User: A lysine on a helix of a heme-binding protein from Pseudomonadota sits among several side chains of a nanobody designed against it. How do the two proteins meet?

Target: MITTDKRSLISVAAAQALIKEVVDHASGHNWKIAVVVVDPWGAVVAALRMDGVSAPVFDFAHDKAYTAGTLGTTTEAFQQRMASSDALRMGLVNRPRLCAWPGGLPLFSDGELVGGIGVSGAASDDDVTCAERARSALGLR

Starting nanobody: QVQLQESGGGLVQAGGSLRLSCAVSGITISEYFNYWYRQAPGKQRELVAIITNTDEIFYADSAKGRFTISRDNTKNTVYLQMDNLKPEDTAVYYCNAANLLEDYWGQGTQVTVSS

The predicted pose of the binder on its target:
């Protein structure tokens, strides 16, 4: 019987490259964003807040990354699940750090959840696009 | 002043090889992540390869097995060796040196692969 479990984690080098892909795309569109990369336990690996981006916007990016990285689901899918009943909607009110709107994506490597990425500061679809493009560029799913 | 200057592009037949160089002044490239990107006409710029400040290497799927990124710290120069070139590799290739605060781009070099 195997008594321990081994996990792969997103590396700091990959997190730095992910952030660069997000910032390059956002800057090319004149968007001001924050981006956060977390490991599967929700611990921050790397983060960046562009000049002029407020602390609450950074906190949203962090919450999106945390939600996606720990639950293994997009924050958009989480939103849909939370909206599916009044009990889930009301239950979310008491959950710190969980974020139920788009802009957070899980990071999978070879089918294994290795972390999460969250982007905030542009329109919701554009936040998702920033994260999706960065994830794809680094060969993550 | 920081300058990145690509060279080594040109016209090559499919199956051929090219070696791109990115000569850098004004910074020490080994303190940065060094990137190659490419942009084909009408397409968005895409990542090709990374060499980190600790010599870890990443290749995009399109480059794996055909392209090799390397760095010569004594010449402050980054290279991209491109082998078995295909027409879909036709693009302007850009070098980049970046960390979380700084982001420096070259002007690009044209690579054209004929069938």

Advisor: All structures and binding effects here are computed, and none is measured. Numbering runs sequentially along each chain, without an antibody scheme.

That lysine, target K20, touches binder Y35, Y37 and A98, hydrogen-bonds to Y37 and N96, and forms a salt bridge with D103. Nearby, binder F33 rests against target A13 and Q16, and binder L100 against Q16. Binder Q44, L47 and F58 meet another helical stretch, at target R133, A137 and L138 respectively.

User: With that as the baseline, what does N99D+D103N in CDR3 do?

Advisor: It comes out far ahead in the prediction. Binder D103 pairs with target K20 but also lies near the negative target D24. N103 gives up the salt bridge and hydrogen-bonds to D24. Binder position 99 only grazes target Q16 either way, and Y37 loses its packing against K20. Relief of charge repulsion is a plausible cause, though the changes are not separated. Both enter the baseline.

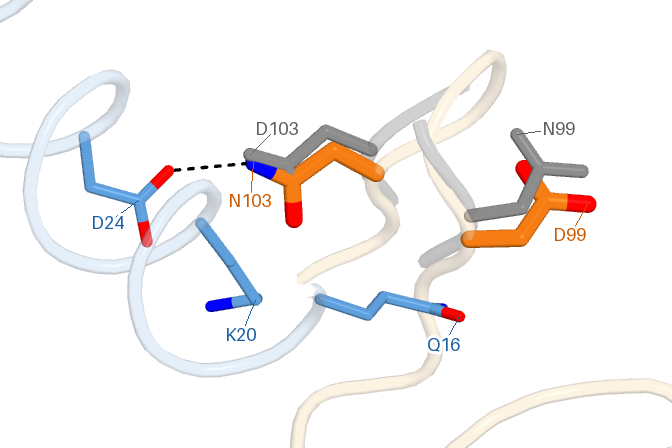
D103N and N99D near target Q16, K20 and D24, with old side chains gray, new ones orange and target residues blue. These views use one predicted model apiece and draw its polar contacts as dashes; the text goes by what most predictions agree on, which may be fewer bonds.

User: What about Y35M in CDR1?

Advisor: That is a large predicted loss. Binder Y35 lies against target K20, and with methionine the nanobody has no reliable placement. A flexible chain may support the lysine less well than a flat ring.

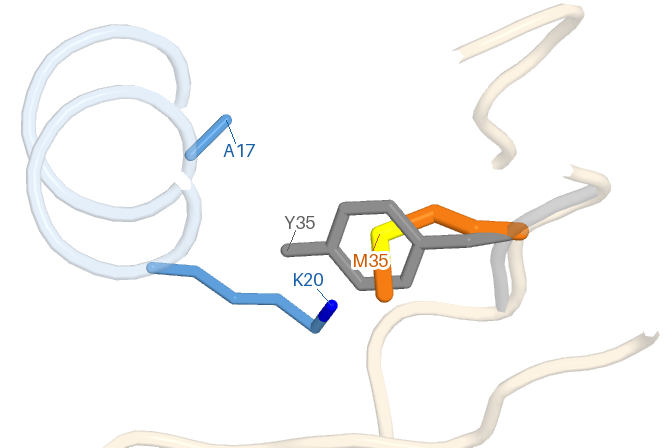
Y35M laid onto the earlier pose, with target A17 and K20.

User: And Y35G+D99N?

Advisor: The variant underperforms badly in silico. Glycine removes the ring beside target K20, while binder position 99, at the edge of target Q16, reverts to asparagine. No dependable pose emerges, and neither change can be singled out.

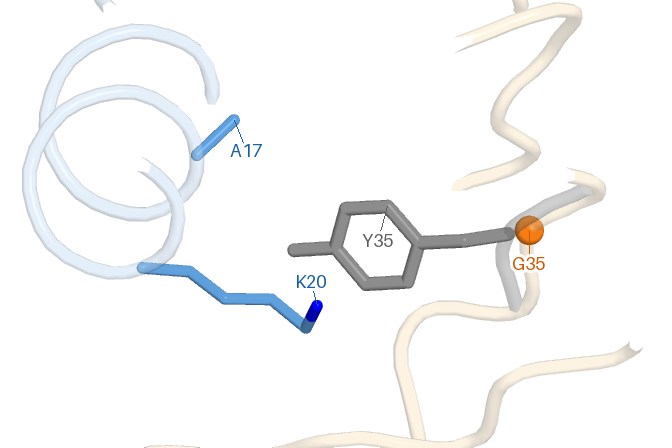
Y35G overlaid on the earlier pose, beside target A17 and K20.

User: How does F33E, also in CDR1, fare?

Advisor: It is predicted to bind much more weakly. Binder F33 covers target A13 and Q16, whereas the glutamate variant cannot be placed with confidence. A charged group is probably a poor substitute for a broad nonpolar face there.

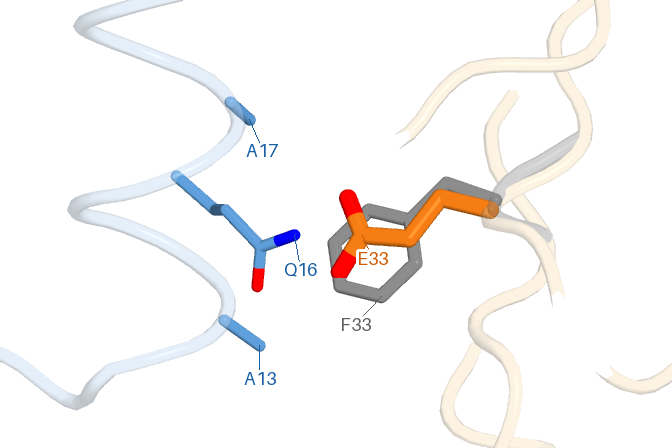
F33E with target A13, Q16 and A17.

User: What happens with N96I+N103Y in CDR3?

Advisor: It falls far behind in the prediction. The two binder asparagines hydrogen-bond to target K20 and D24 respectively, and both give way to bulkier, less polar residues. Losing those bonds may matter, but the resulting pose is uncertain.

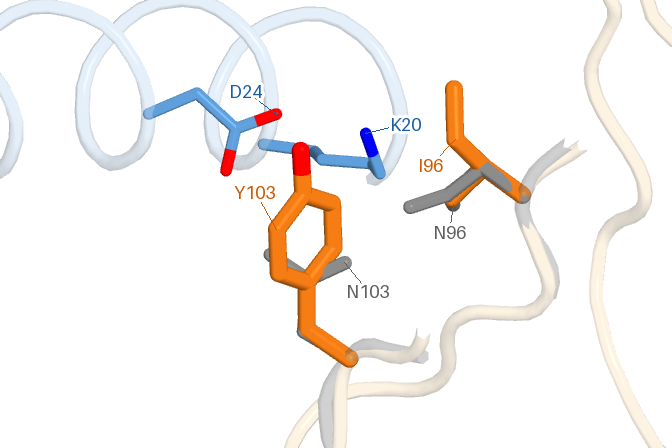
N103Y and N96I laid onto the earlier pose, with target K20 and D24.

User: And F33V+D99M?

Advisor: The predicted loss is large. Binder V33 loses the ring's contact with target A13 and only brushes Q16. M99, like D99, hardly reaches Q16, and binder L100 stops resting against it. This patch seems to loosen, though the pair alone cannot show which change is responsible.

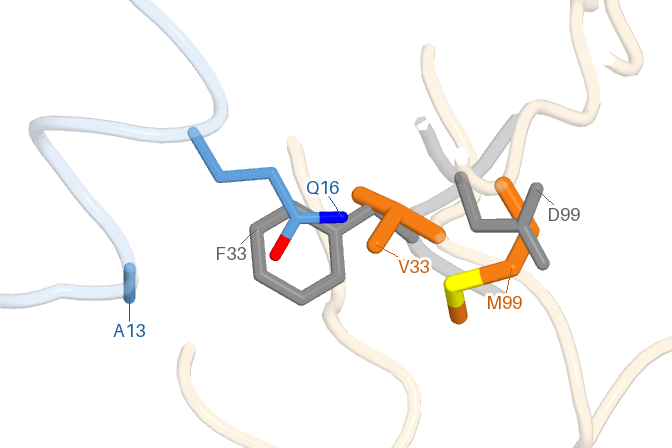
F33V and D99M with target A13 and Q16.

User: What about F33I+N103I?

Advisor: It underperforms by a wide margin in silico. The binder gives up both its ring over target A13 and Q16 and the amide that bonds to target D24. Either could be costly, and there is no trustworthy pose to inspect.

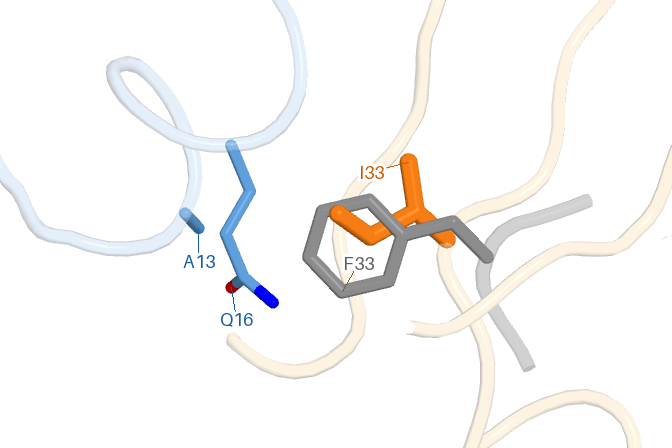
F33I beside target A13 and Q16.

User: What does D99E do?

Advisor: It comes out behind in the prediction. The longer acid turns a glancing contact with target Q16 into a hydrogen bond, but binder L100 loses its packing on that same residue. The new bond may be worth less than the packing.

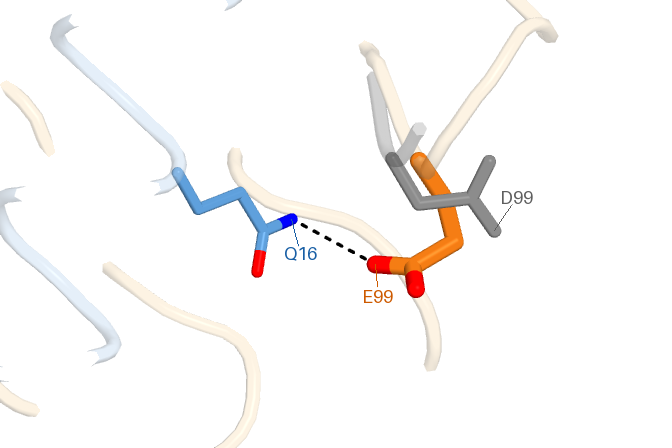
D99E beside target Q16.

User: How about Y35F+E56D, spanning CDR1 and CDR2?

Advisor: This variant is predicted to bind more weakly. Binder F35 still lies against target K20, without the tyrosine hydroxyl. Shortening binder E56 removes a faint contact with target A13. The cost could come from either change.

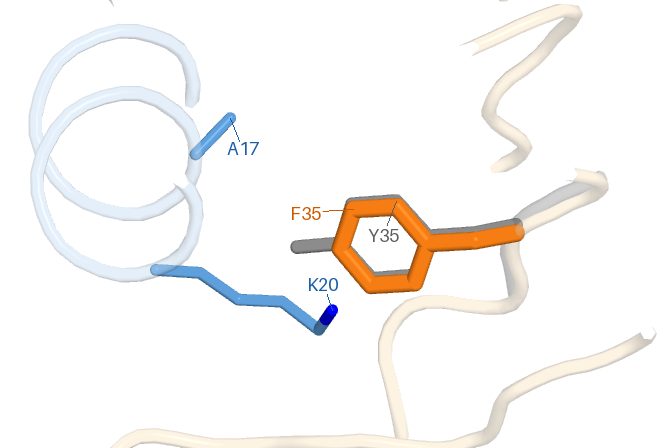
Y35F with target A17 and K20.

User: And F33V alone?

Advisor: A large predicted loss follows. Valine keeps no stable contact with the target, and binder L100 again comes off target Q16. F33V is therefore damaging without D99M, probably because a short, branched side chain cannot span target A13 and Q16 as the ring does.

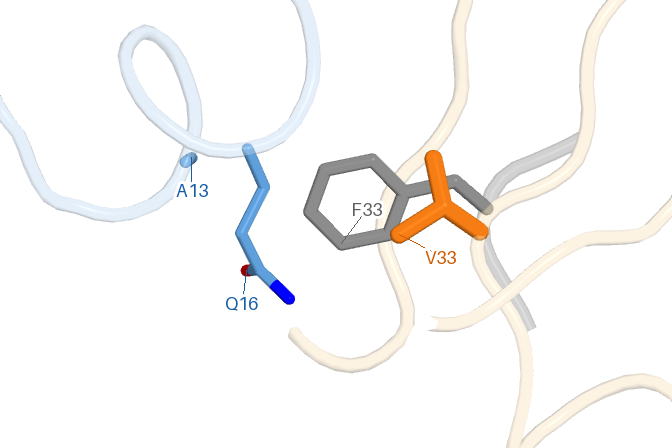
F33V with target A13 and Q16.

User: What happens with N103G?

Advisor: It lands far behind the baseline in the prediction. Glycine loses the hydrogen bond to target D24 and offers no lasting contact in return. This suggests that being uncharged is not enough at binder position 103, although extra loop flexibility could also contribute.

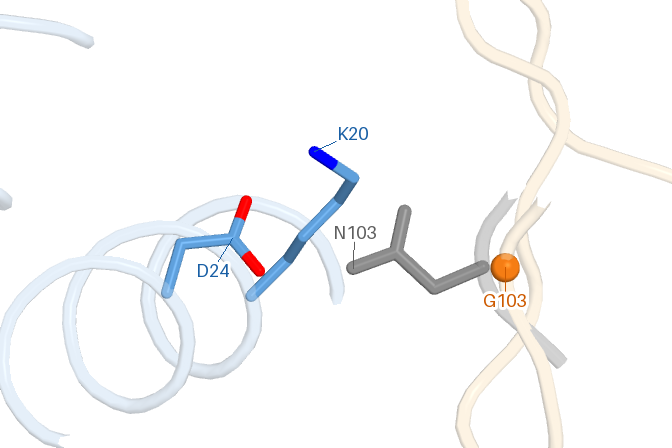
N103G with target K20 and D24.

User: What about L101T in CDR3?

Advisor: It outperforms the baseline in silico. Neither leucine nor threonine touches the target consistently, so the contacts do not explain the gain. A smaller, polar side chain might suit the loop itself. The baseline now carries N99D+L101T+D103N.

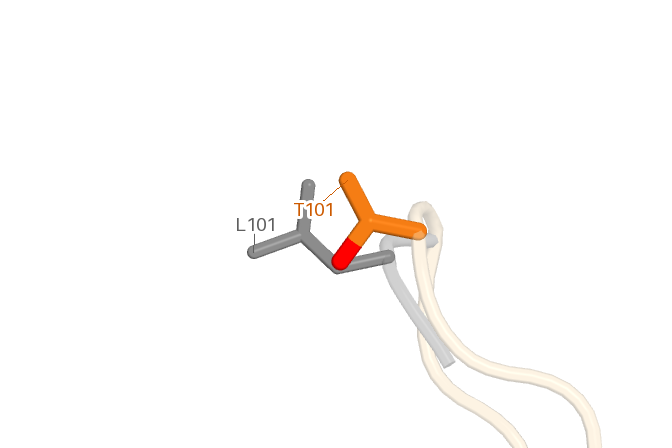
L101T, with no target residue close enough to be drawn.

User: How does F58M in CDR2 compare with that?

Advisor: It is a predicted loss. Methionine, like phenylalanine, sits against target L138, and binder D61 gains a salt bridge with target R141. The ring may fit the leucine better, by more than the added bridge repays.

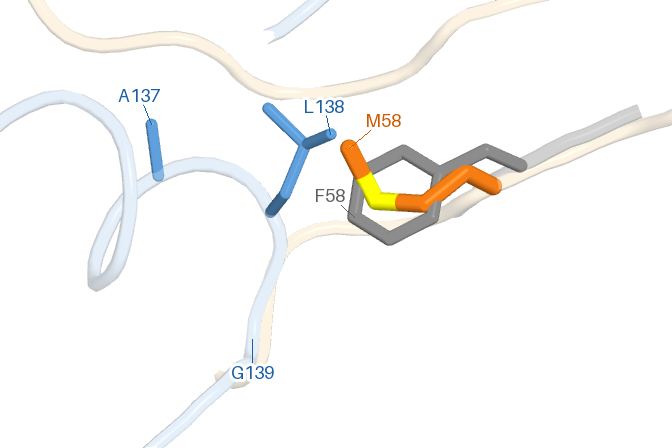
F58M with target A137, L138 and G139.

User: And N103E?

Advisor: Predicted binding is much weaker. Glutamate forms a salt bridge with target K20, but replaces the hydrogen bond to target D24 with a nearby like charge. Binder N96 also loses its bond to K20. As with the starting aspartate, repulsion from D24 appears to outweigh attraction to the lysine.

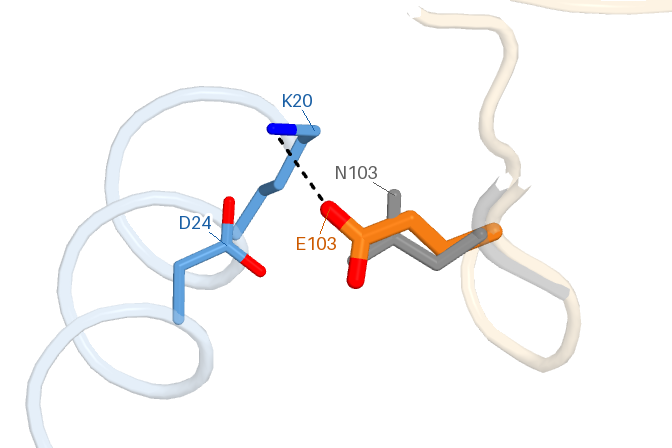
N103E with target K20 and D24.

User: What does Y35N+L100R do?

Advisor: It underperforms heavily in silico. The binder loses its ring against target K20, and a charged arginine replaces the CDR3 leucine that, in this baseline, nestles against target Q16 and I19. Both changes plausibly disrupt packing, but the variant's placement is too uncertain to say more.

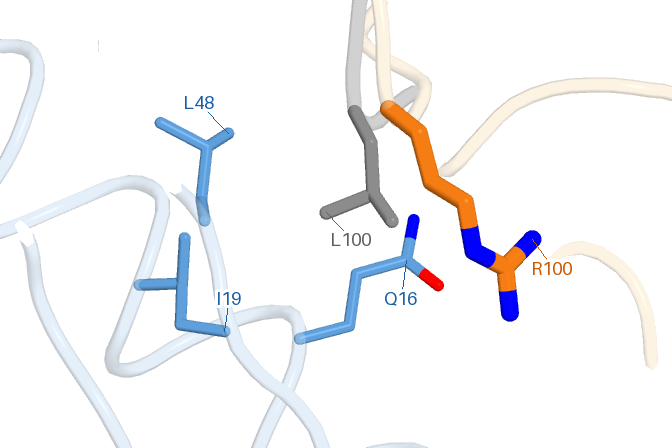
L100R laid onto the earlier pose, with target Q16, I19 and L48.

User: And N96D?

Advisor: It comes out about level in the prediction. The hydrogen bond from binder position 96 to target K20 becomes a salt bridge. The added attraction may be offset by the cost of taking a charge out of water. The baseline keeps N96.

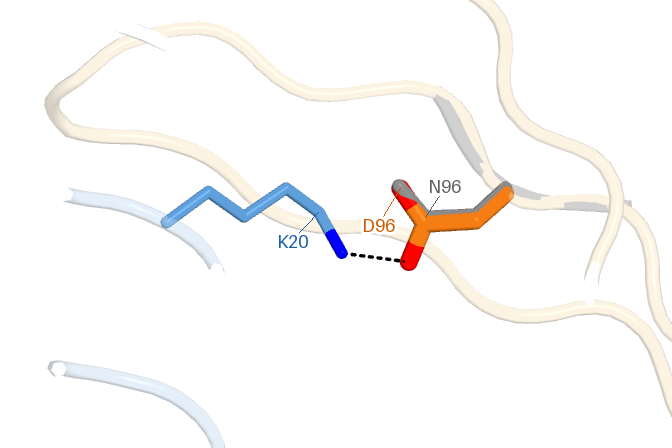
N96D beside target K20.

User: Which design leads overall, and what does this target want from a binder?

Advisor: The leader carries N99D+L101T+D103N. It is predicted to bind much more tightly than the start, with a confidently modelled interface.

Its sequence: QVQLQESGGGLVQAGGSLRLSCAVSGITISEYFNYWYRQAPGKQRELVAIITNTDEIFYADSAKGRFTISRDNTKNTVYLQMDNLKPEDTAVYYCNAADLTENYWGQGTQVTVSS

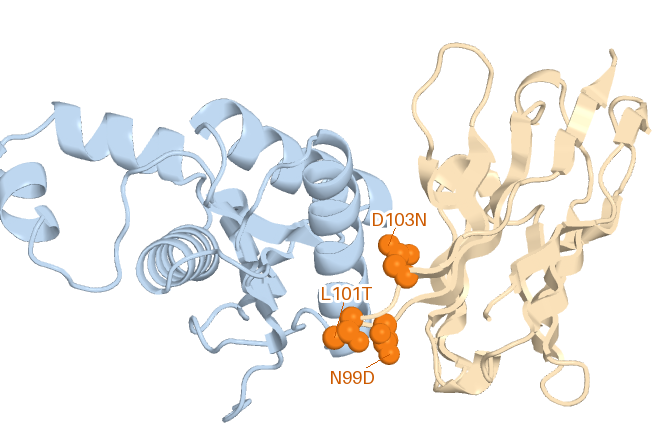
The whole final complex, with the target pale blue, the binder pale orange and side chains that differ from the start as orange spheres.

The predictions favor surrounding target K20 with packing from binder Y35 and A98 and hydrogen bonds from Y37 and N96. At binder position 103 they favor asparagine, a neutral hydrogen-bond partner for target D24. An acid is tolerated at 96 but disfavored at 103, so a salt bridge has to be judged together with the charges around it.

They also favor aromatic rings at binder 33, over target A13 and Q16, and at 58, against target L138. Binder L100 stays against target Q16 and I19, flanked by D99 and T101, which have little direct contact. The framework contacts, never varied, remain: binder Y37 with target E21, Q44 with target R133, and L47 with target A137.

The changes to avoid, by these predictions, are replacing the rings at 33, 35 or 58 with nonaromatic side chains, putting an acid or glycine at 103, and gaining a polar contact at the expense of existing packing.